The target is a bacterial integral membrane protein, and this sequence may be just one domain of it: MNWLHLAAYFFGGIFLANVVPHFVSGMMGQPFQTPFAKPPGHGLSSSTVNVIWGFFNAVVGYLLVVRVGNFDLRSTRDVVALAAGALLISLRLAKHFGQFHGGNAPERS

The starting nanobody, numbered sequentially along its chain, is: QVQLQESGGGLVQAGGSLRLSCAASGSIRSFLSFDWDRQAPGKQRELVATIYGDGYTDYADSVKGRFTISRDNAKNTVYLQMNSLKPEDTAVYYCNARRNRFLQPIESYWGQGTQVTVSS

The two are predicted to dock like this:
């Protein structure tokens, strides 16, 4: 069992999933939280900063999955490792951002 | 849409305390942040404290350690506890709420302000 490759797939999944909110918000012209805002992770960064941050996450995810690891889409073990990382961060992001947008407790108007 | 009503201002001696309240007419759970700003006569408005949806707080250097911002989601109210007040804290204090909804411009709502006067 290659622990380095499984770890690379897990963290690769984390970075790849983190592309989505920043790329989508940024490409739609919407400001969104990034680690570069003040305060980090709470304030808003411009749409352009979000696109760039999303791209950076994509590059890191690629390096982990394809260059550190040798990801095989047909390997259940590789896919599960990637999916676990992606799901973990997606749930944490949903909870974190839901605190700012009301998503954690949808309300009737 | 959402209305903000400040209260709790008044006259106090230096070294004293006041607690400001900002009551919202609706739920505060969907808001990105609430700020307390202040403006003394003839001066520019100054950001004093911010509280975010997750409870994270940030303070201006001039008030760190003396002021505490908090929120009560059940009462739709944000508070500013002001301790060790100085004459320099004399100003009108405004509550500001910001909301960032998907594919919409950032919304900003202001209260009418409440006067805080700190005498020597």
């Amino acid at each position: 069992m290659n622990w380095l490759h499984l770890a690379a797939y897990f963290f690769g999944g984390i970075f790849l999933a983190n592309v989505v909110p920043h790329f989508v918000s940024g490409m739609m012209g919407q400001p969104f939280q990034t680690p570069f805002a003040k305060p980090p992770g709470h304030g808003l960064s411009s749409s352009t900063v979000n696109v760039i941050w999303g791209f950076f996450n994509a590059v890191v995810g690629y390096l982990l999955v394809v260059r550190v690891g040798n990801f095989d889409l047909r390997s259940t073990r590789d896919v599960v490792a990637l999916a676990a990382g992606a799901l973990l961060i997606s749930l944490r992001l949903a909870k974190h951002f839901g605190q700012f947008h009301g998503g954690n407790a949808p309300e009737r108007s | 849409q959402v209305q903000l009503q400040e209260s709790g201002g008044g006259l106090v001696q230096a070294g004293g305390s006041l607690r400001l309240s900002c009551a919202a007419s609706g739920s505060i759970r969907s808001f990105l942040s609430f700020d307390w700003d202040r403006q003394a006569p003839g001066k520019q408005r100054e950001l004093v404290a911010t509280i975010y949806g997750d409870g994270y707080t940030d303070y201006a250097d001039s008030v760190k350690g003396r002021f505490t911002i908090s929120r009560d989601n059940a009462k739709n109210t944000v508070y500013l506890q002001m301790n060790s007040l100085k004459p320099e804290d004399t100003a009108v204090y405004y509550c500001n709420a910001r909301r960032n909804r998907f594919l919409q411009p950032i919304e900003s709502y202001w209260g009418q302000g409440t006067q805080v006067t700190v005498s020597s």

All structures and binding effects here are computed from modelled interfaces, not measured.

Round 1 makes the mutation Y52->F in the binder's CDR2, where the tyrosine rests against the target's P39 and H42. The modelled interaction is essentially unchanged. Phenylalanine touches the same residues, which suggests that the ring does the work and the hydroxyl adds little. The starting design remains the reference.

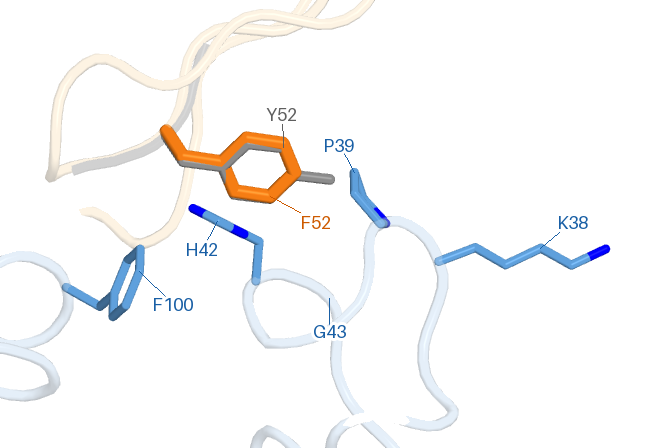
Y52->F beside the target's P39 and H42, with the old side chain in gray, the new one in orange and target residues in blue. The close-ups each come from a single predicted structure, whose polar contacts are dashed; some don't hold up in repeat predictions, and the text doesn't count them.

Round 2 tries Y56->L. This CDR2 tyrosine also lies against the target's P39 and H42. The modelled interaction gets weaker, and the mutation is dropped. The mutant has no reliable pose to inspect, but a branched leucine may be a poor substitute for a flat ring against proline and histidine.

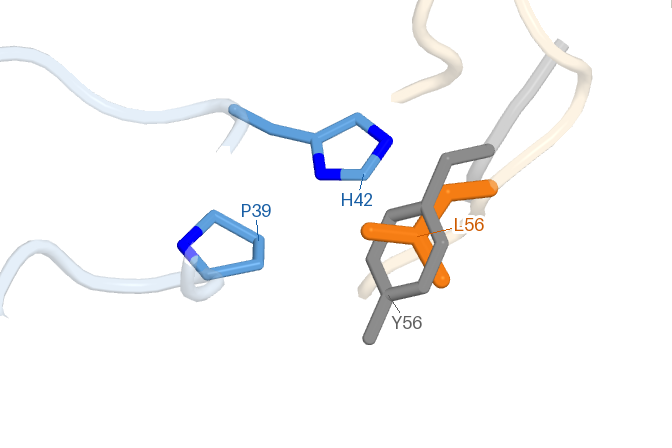
Y56->L with the target's P39 and H42.

Round 3 moves to CDR3 with N100->D. The binder's asparagine hydrogen bonds to the backbone of the target's P31 and touches its L44. Here the modelled interaction becomes much weaker, so asparagine stays. No dependable pose emerges. Aspartate is nearly the same shape, but it cannot donate a hydrogen bond to a backbone carbonyl, and its charge would probably be costly beside a leucine.

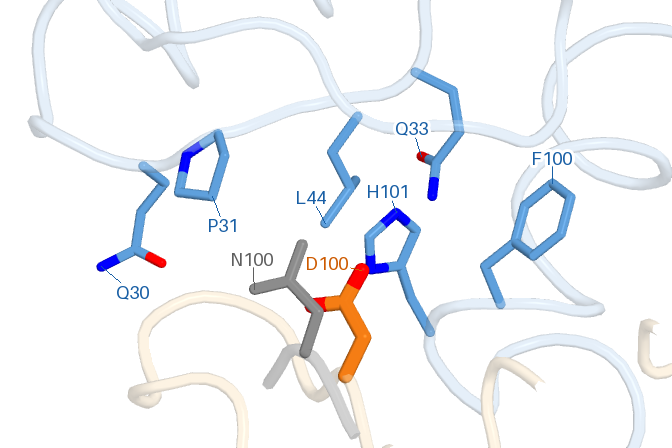
N100->D among the target's Q30, P31 and L44.

Round 4 combines Y52->W and D54->A in CDR2. Y52 sits on the target's P39 and H42, while D54 hydrogen bonds to that histidine and leans on the target's Q99 and F100. The pair weakens the modelled interaction and is discarded. The resulting pose is uncertain. Tryptophan may be too bulky, and alanine cannot make the aspartate's hydrogen bond, but the two effects cannot be separated.

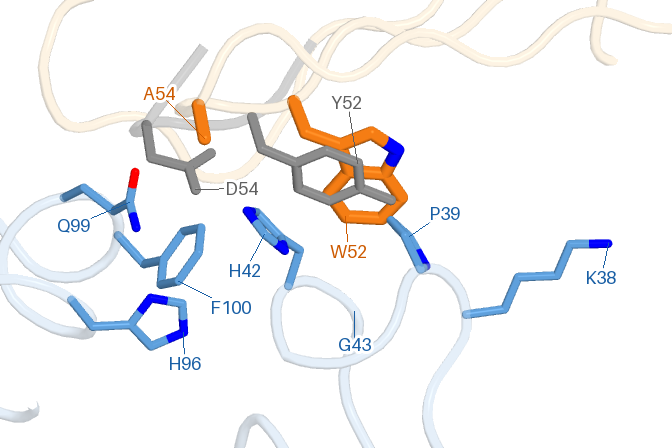
Y52->W and D54->A near the target's P39, H42, Q99 and F100.

Round 5 tests L32->Y in CDR1. The leucine nestles against the target's L44 and F100, and its backbone hydrogen bonds to the backbone of F100. The modelled interaction gets stronger, making this the new reference. Tyrosine preserves those contacts, reaches the target's Q33 and adds a hydrogen bond to the backbone of H42, although the binder's I106 loses touch with L44. The likely advantage is a side chain that covers the hydrophobic patch and also carries a polar tip to the backbone beyond it.

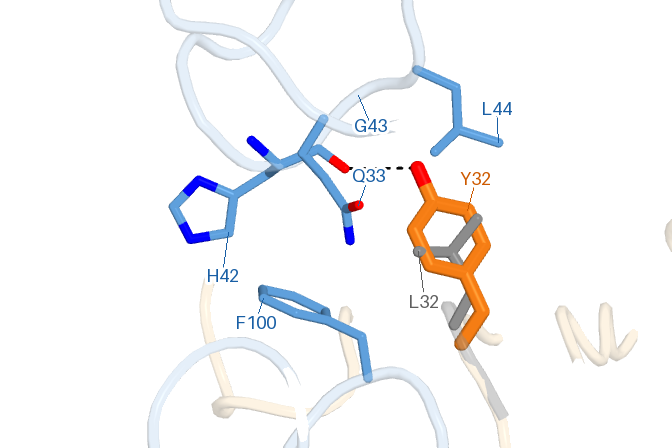
L32->Y with the target's Q33, H42, L44 and F100.

Round 6 pairs S30->A in CDR1 with D54->K in CDR2. The serine only grazes the target's F100, H101, G102 and E107, and the aspartate holds its H42 while touching Q99 and F100. A much weaker modelled interaction follows, and neither mutation is kept. There is no trustworthy pose. Replacing a short acid with a long, positive side chain beside H42 is a plausible cause, though the alanine may contribute.

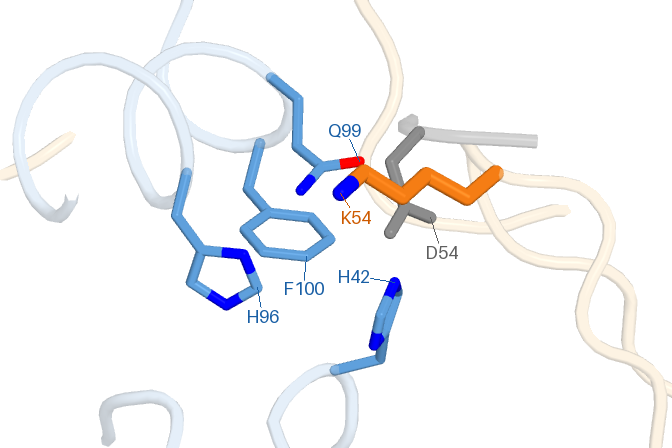
D54->K near the target's H42, Q99 and F100.

Round 7 uses S30->A again, now with Y56->D. The serine is in light contact with the target around G102 and E107, and the tyrosine covers its P39 and H42. The modelled interaction weakens sharply, leaving the reference in place. Again the pose is unresolved. Losing the ring at 56 would fit round 2, but S30->A has not been tested alone, so its share is unknown.

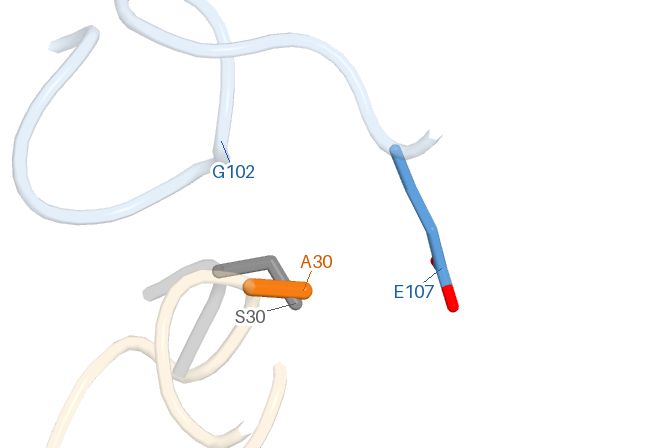
S30->A beside the target's G102 and E107.

Round 8 makes N100->Y in CDR3. In the current reference, this asparagine hydrogen bonds to the target's Q30 and touches its H101. The result is a stronger modelled interaction, and Y100 joins Y32 in the reference. The new tyrosine lies against the target's Q30, P31, L44 and H101. It hydrogen bonds to the backbone of P31, and its own backbone bonds to H101. The binder's S27 gives up its hydrogen bond to the target's E107, apparently an affordable loss. A large, neutral ring probably fills this site better than asparagine while retaining the ability to donate a hydrogen bond, which aspartate lacked.

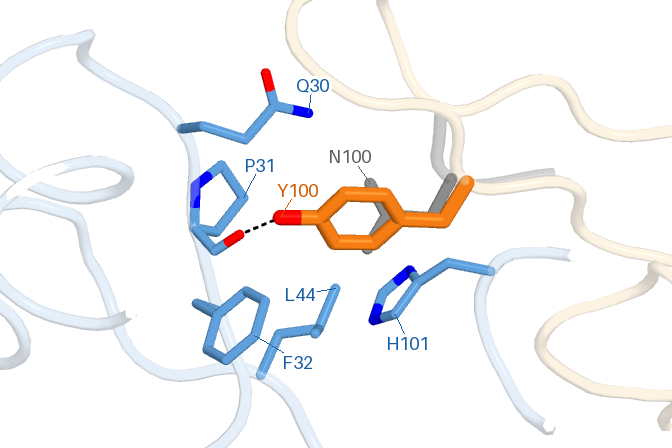
N100->Y among the target's Q30, P31, L44 and H101.

Round 9 brings together D54->E in CDR2 and L103->I in CDR3. D54 is bonded to the target's H42 and touches Q99 and F100, while L103 rests on the target's M28 and bonds to Q30 through its backbone. The modelled interaction gets much weaker, and both are set aside. Isoleucine keeps the leucine's contacts, but glutamate loses H42 and merely brushes Q99. The binder's Y100 gains contact with the target's F32, yet Y32 loses its backbone bond to the target's F100, and the binder's F102 leaves V24. The longer acid is the likelier culprit, although it was not tested alone.

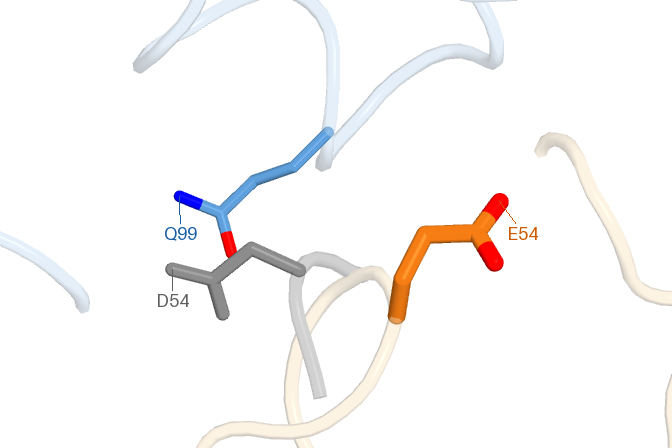
D54->E near the target's Q99, with the old binder laid onto the new pose.

Round 10 tries G53->P in CDR2, where the glycine makes only faint contact with the target's Q99 and F100. The modelled interaction comes out weaker, so glycine is retained. Proline presses against both residues, but the neighboring D54 loses its contact with them. The binder's Y32 picks up packing against H42 while losing its backbone bond to F100. The added ring seems to displace more useful contacts than it supplies.

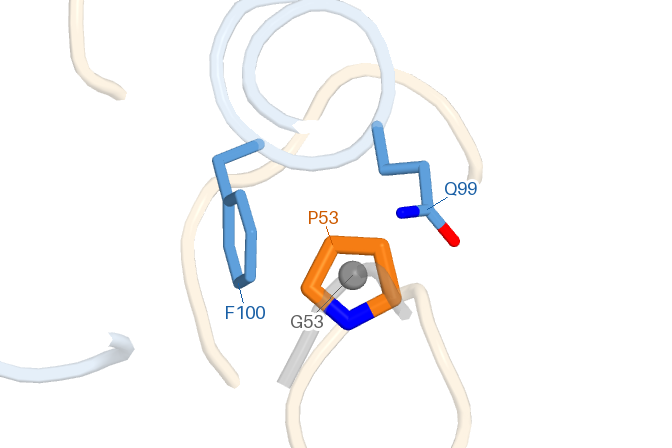
G53->P with the target's Q99 and F100.

Round 11 combines S30->H with G53->T. In this reference the serine hydrogen bonds to the target's E107, and the glycine sits just within reach of its Q99 and F100. Together they make the modelled interaction far weaker, and the reference stands. Histidine loses E107 and only skims F100, while threonine packs against Q99 and F100. The binder's Y32 loses its backbone bond to F100, its Y52 loses contact with the same residue, and its F102 comes away from V24. Crowding at 53 would echo round 10, but either mutation could be responsible.

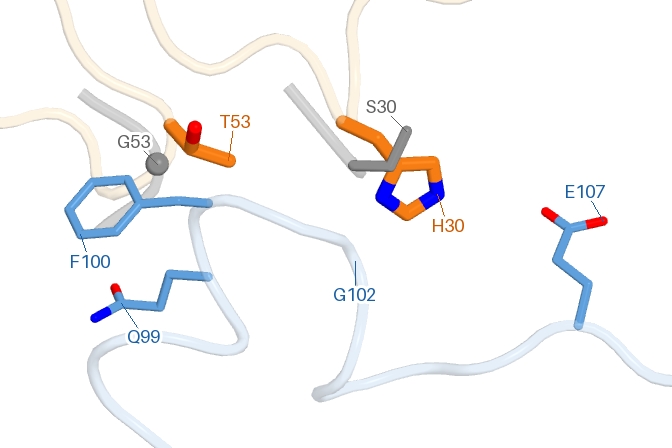
S30->H and G53->T near the target's Q99, F100, G102 and E107.

Round 12 makes G53->L alone, at the same glycine bordering the target's Q99 and F100. The modelled interaction is much weaker, and leucine is rejected. It does pack against both residues, and the binder's I106 gains contact with P31. However, the backbone bonds from Y32 to the target's F100 and from Y100 to its H101 disappear, as does the contact of the binder's F102 with V24. A side chain here may act as a wedge, holding the other loops out of position.

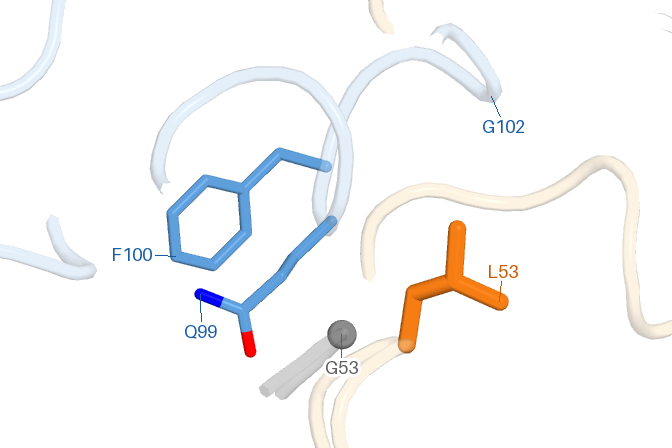
G53->L beside the target's Q99 and F100.

Round 13 returns to CDR1 with Y32->H. The tyrosine hydrogen bonds to the backbone of the target's H42, lies on L44 and F100, and pairs backbone to backbone with F100. The modelled interaction becomes far weaker, so tyrosine stays. Histidine keeps all of these contacts, which leaves the size of the drop hard to explain locally. Elsewhere the binder's R29 gains a backbone bond to the target's G102, and its F102 reaches M28. Meanwhile Y100 loses its packing on Q30 and its bond to P31, and L103 loses its bond to Q30. Perhaps the shorter ring reaches its partners only by shifting the binder at CDR3's expense.

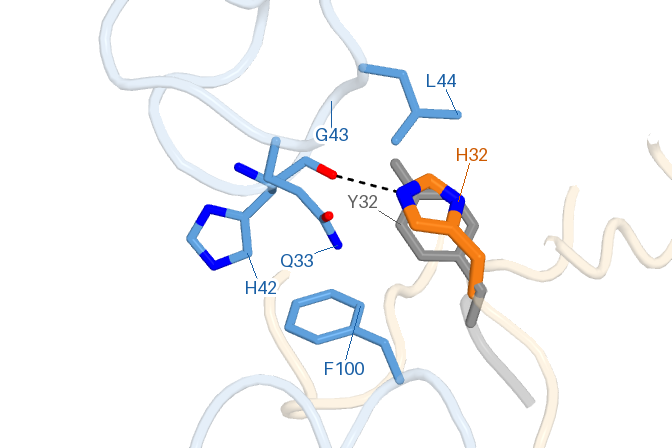
Y32->H with the target's H42, L44 and F100.

Round 14 tests Y56->H, replacing the CDR2 ring that rests on the target's P39 and H42. This greatly weakens the modelled interaction and is not carried forward. Histidine still touches both residues, and the binder's Y32 gains packing on H42, while Y100 loses its backbone bond to the target's H101. These small changes do not fully explain the result. Taken with leucine, it suggests that position 56 needs a broad aromatic face.

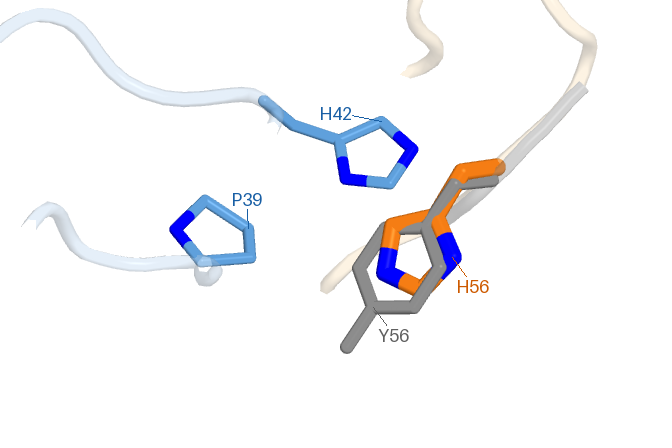
Y56->H against the target's P39 and H42.

Round 15 makes Y32->M, at the tyrosine that spans the target's L44, F100 and the backbone of H42. The modelled interaction gets weaker, and the reference is unchanged. Methionine keeps the hydrophobic contacts and the backbone pairing with F100, but has no hydroxyl to offer H42. The binder's Y100 also loses packing on P31 and its bond to H101, and its F102 loses V24. Since leucine, histidine and methionine all trail tyrosine, the site seems to need both its reach and its polar tip.

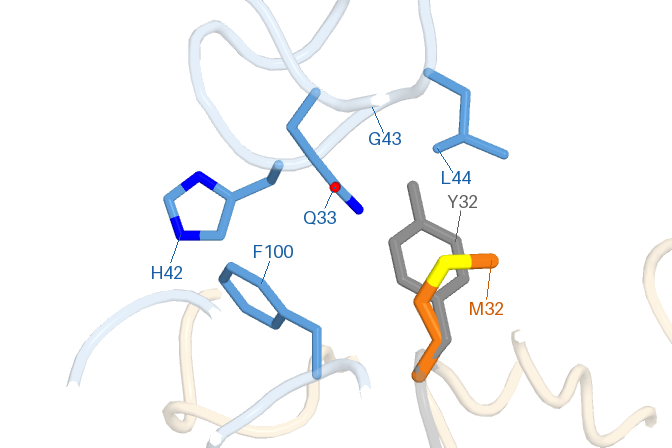
Y32->M among the target's H42, L44 and F100.

Round 16 pairs S30->G in CDR1 with S108->D in CDR3. S30 hydrogen bonds to the target's E107, whereas S108 has no lasting contact with the target. The modelled interaction gets stronger, and both mutations enter the reference. G30 trades the E107 bond for a backbone-to-backbone hydrogen bond with the target's G102, while D108 still makes no consistent contact. Glycine's flexibility may let the two chains draw together, but an indirect effect of the aspartate cannot be excluded.

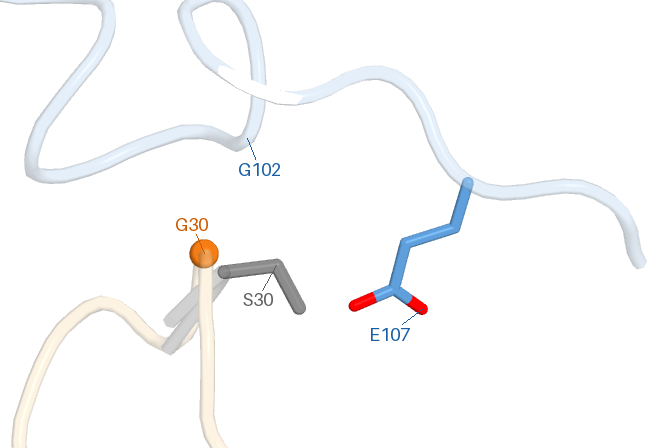
S30->G near the target's G102 and E107.

Round 17 tries G53->S, again at the CDR2 glycine that lightly meets the target's Q99 and F100. The modelled interaction turns much weaker, and glycine remains. Serine hydrogen bonds to the backbone of both residues and packs on F100. But the binder's G30 and Y32 lose their backbone bonds to the target's G102 and F100, and Y52 loses contact with F100. Every replacement tried at 53 has coincided with loss of that Y32 bond, suggesting that even a small side chain disturbs the close approach of CDR1.

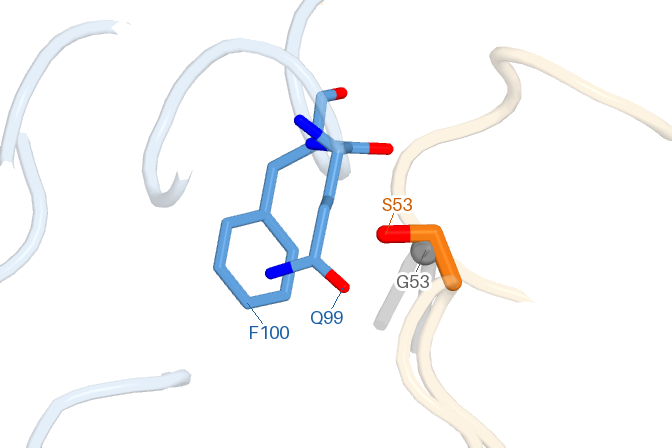
G53->S with the target's Q99 and F100.

The best design is the reference from round 16, carrying S30->G, L32->Y, N100->Y and S108->D: QVQLQESGGGLVQAGGSLRLSCAASGSIRGFYSFDWDRQAPGKQRELVATIYGDGYTDYADSVKGRFTISRDNAKNTVYLQMNSLKPEDTAVYYCNARRYRFLQPIEDYWGQGTQVTVSS

Its modelled interaction is much stronger than that of the starting design, and confidence in the predicted interface is moderate.

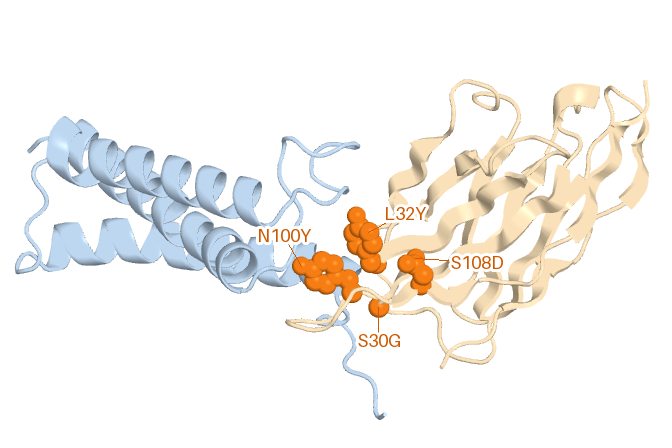
The final complex, with the target in pale blue, the binder in pale orange and the side chains that differ from the start as orange spheres.

For this target, the predictions favor tyrosines at binder positions 32 and 100, each combining broad packing with a hydrogen bond to the target's backbone. Y32 covers the target's L44 and F100 and reaches H42, while Y100 lies across its Q30, P31, L44 and H101. The target's P39 and H42 are best met by aromatic rings, with tyrosine or phenylalanine at 52 and tyrosine at 56. A short acid at 54 also appears to suit H42, though it was only ever changed alongside another residue.

The predictions also favor close backbone contact. Glycine at 53 seems to leave room for Y32 to pair with the target's F100, and glycine at 30, introduced together with D108, pairs with its G102. In CDR3, the backbones of R101, L103 and Q104 bond to the target's Q30, while the binder's F102 and L103 cover V24 and M28. The changes to avoid, by these predictions, are any side chain at 53, aspartate at 100, and smaller replacements for the tyrosines at 32 and 56, even when the new residue appears to keep or add local contacts.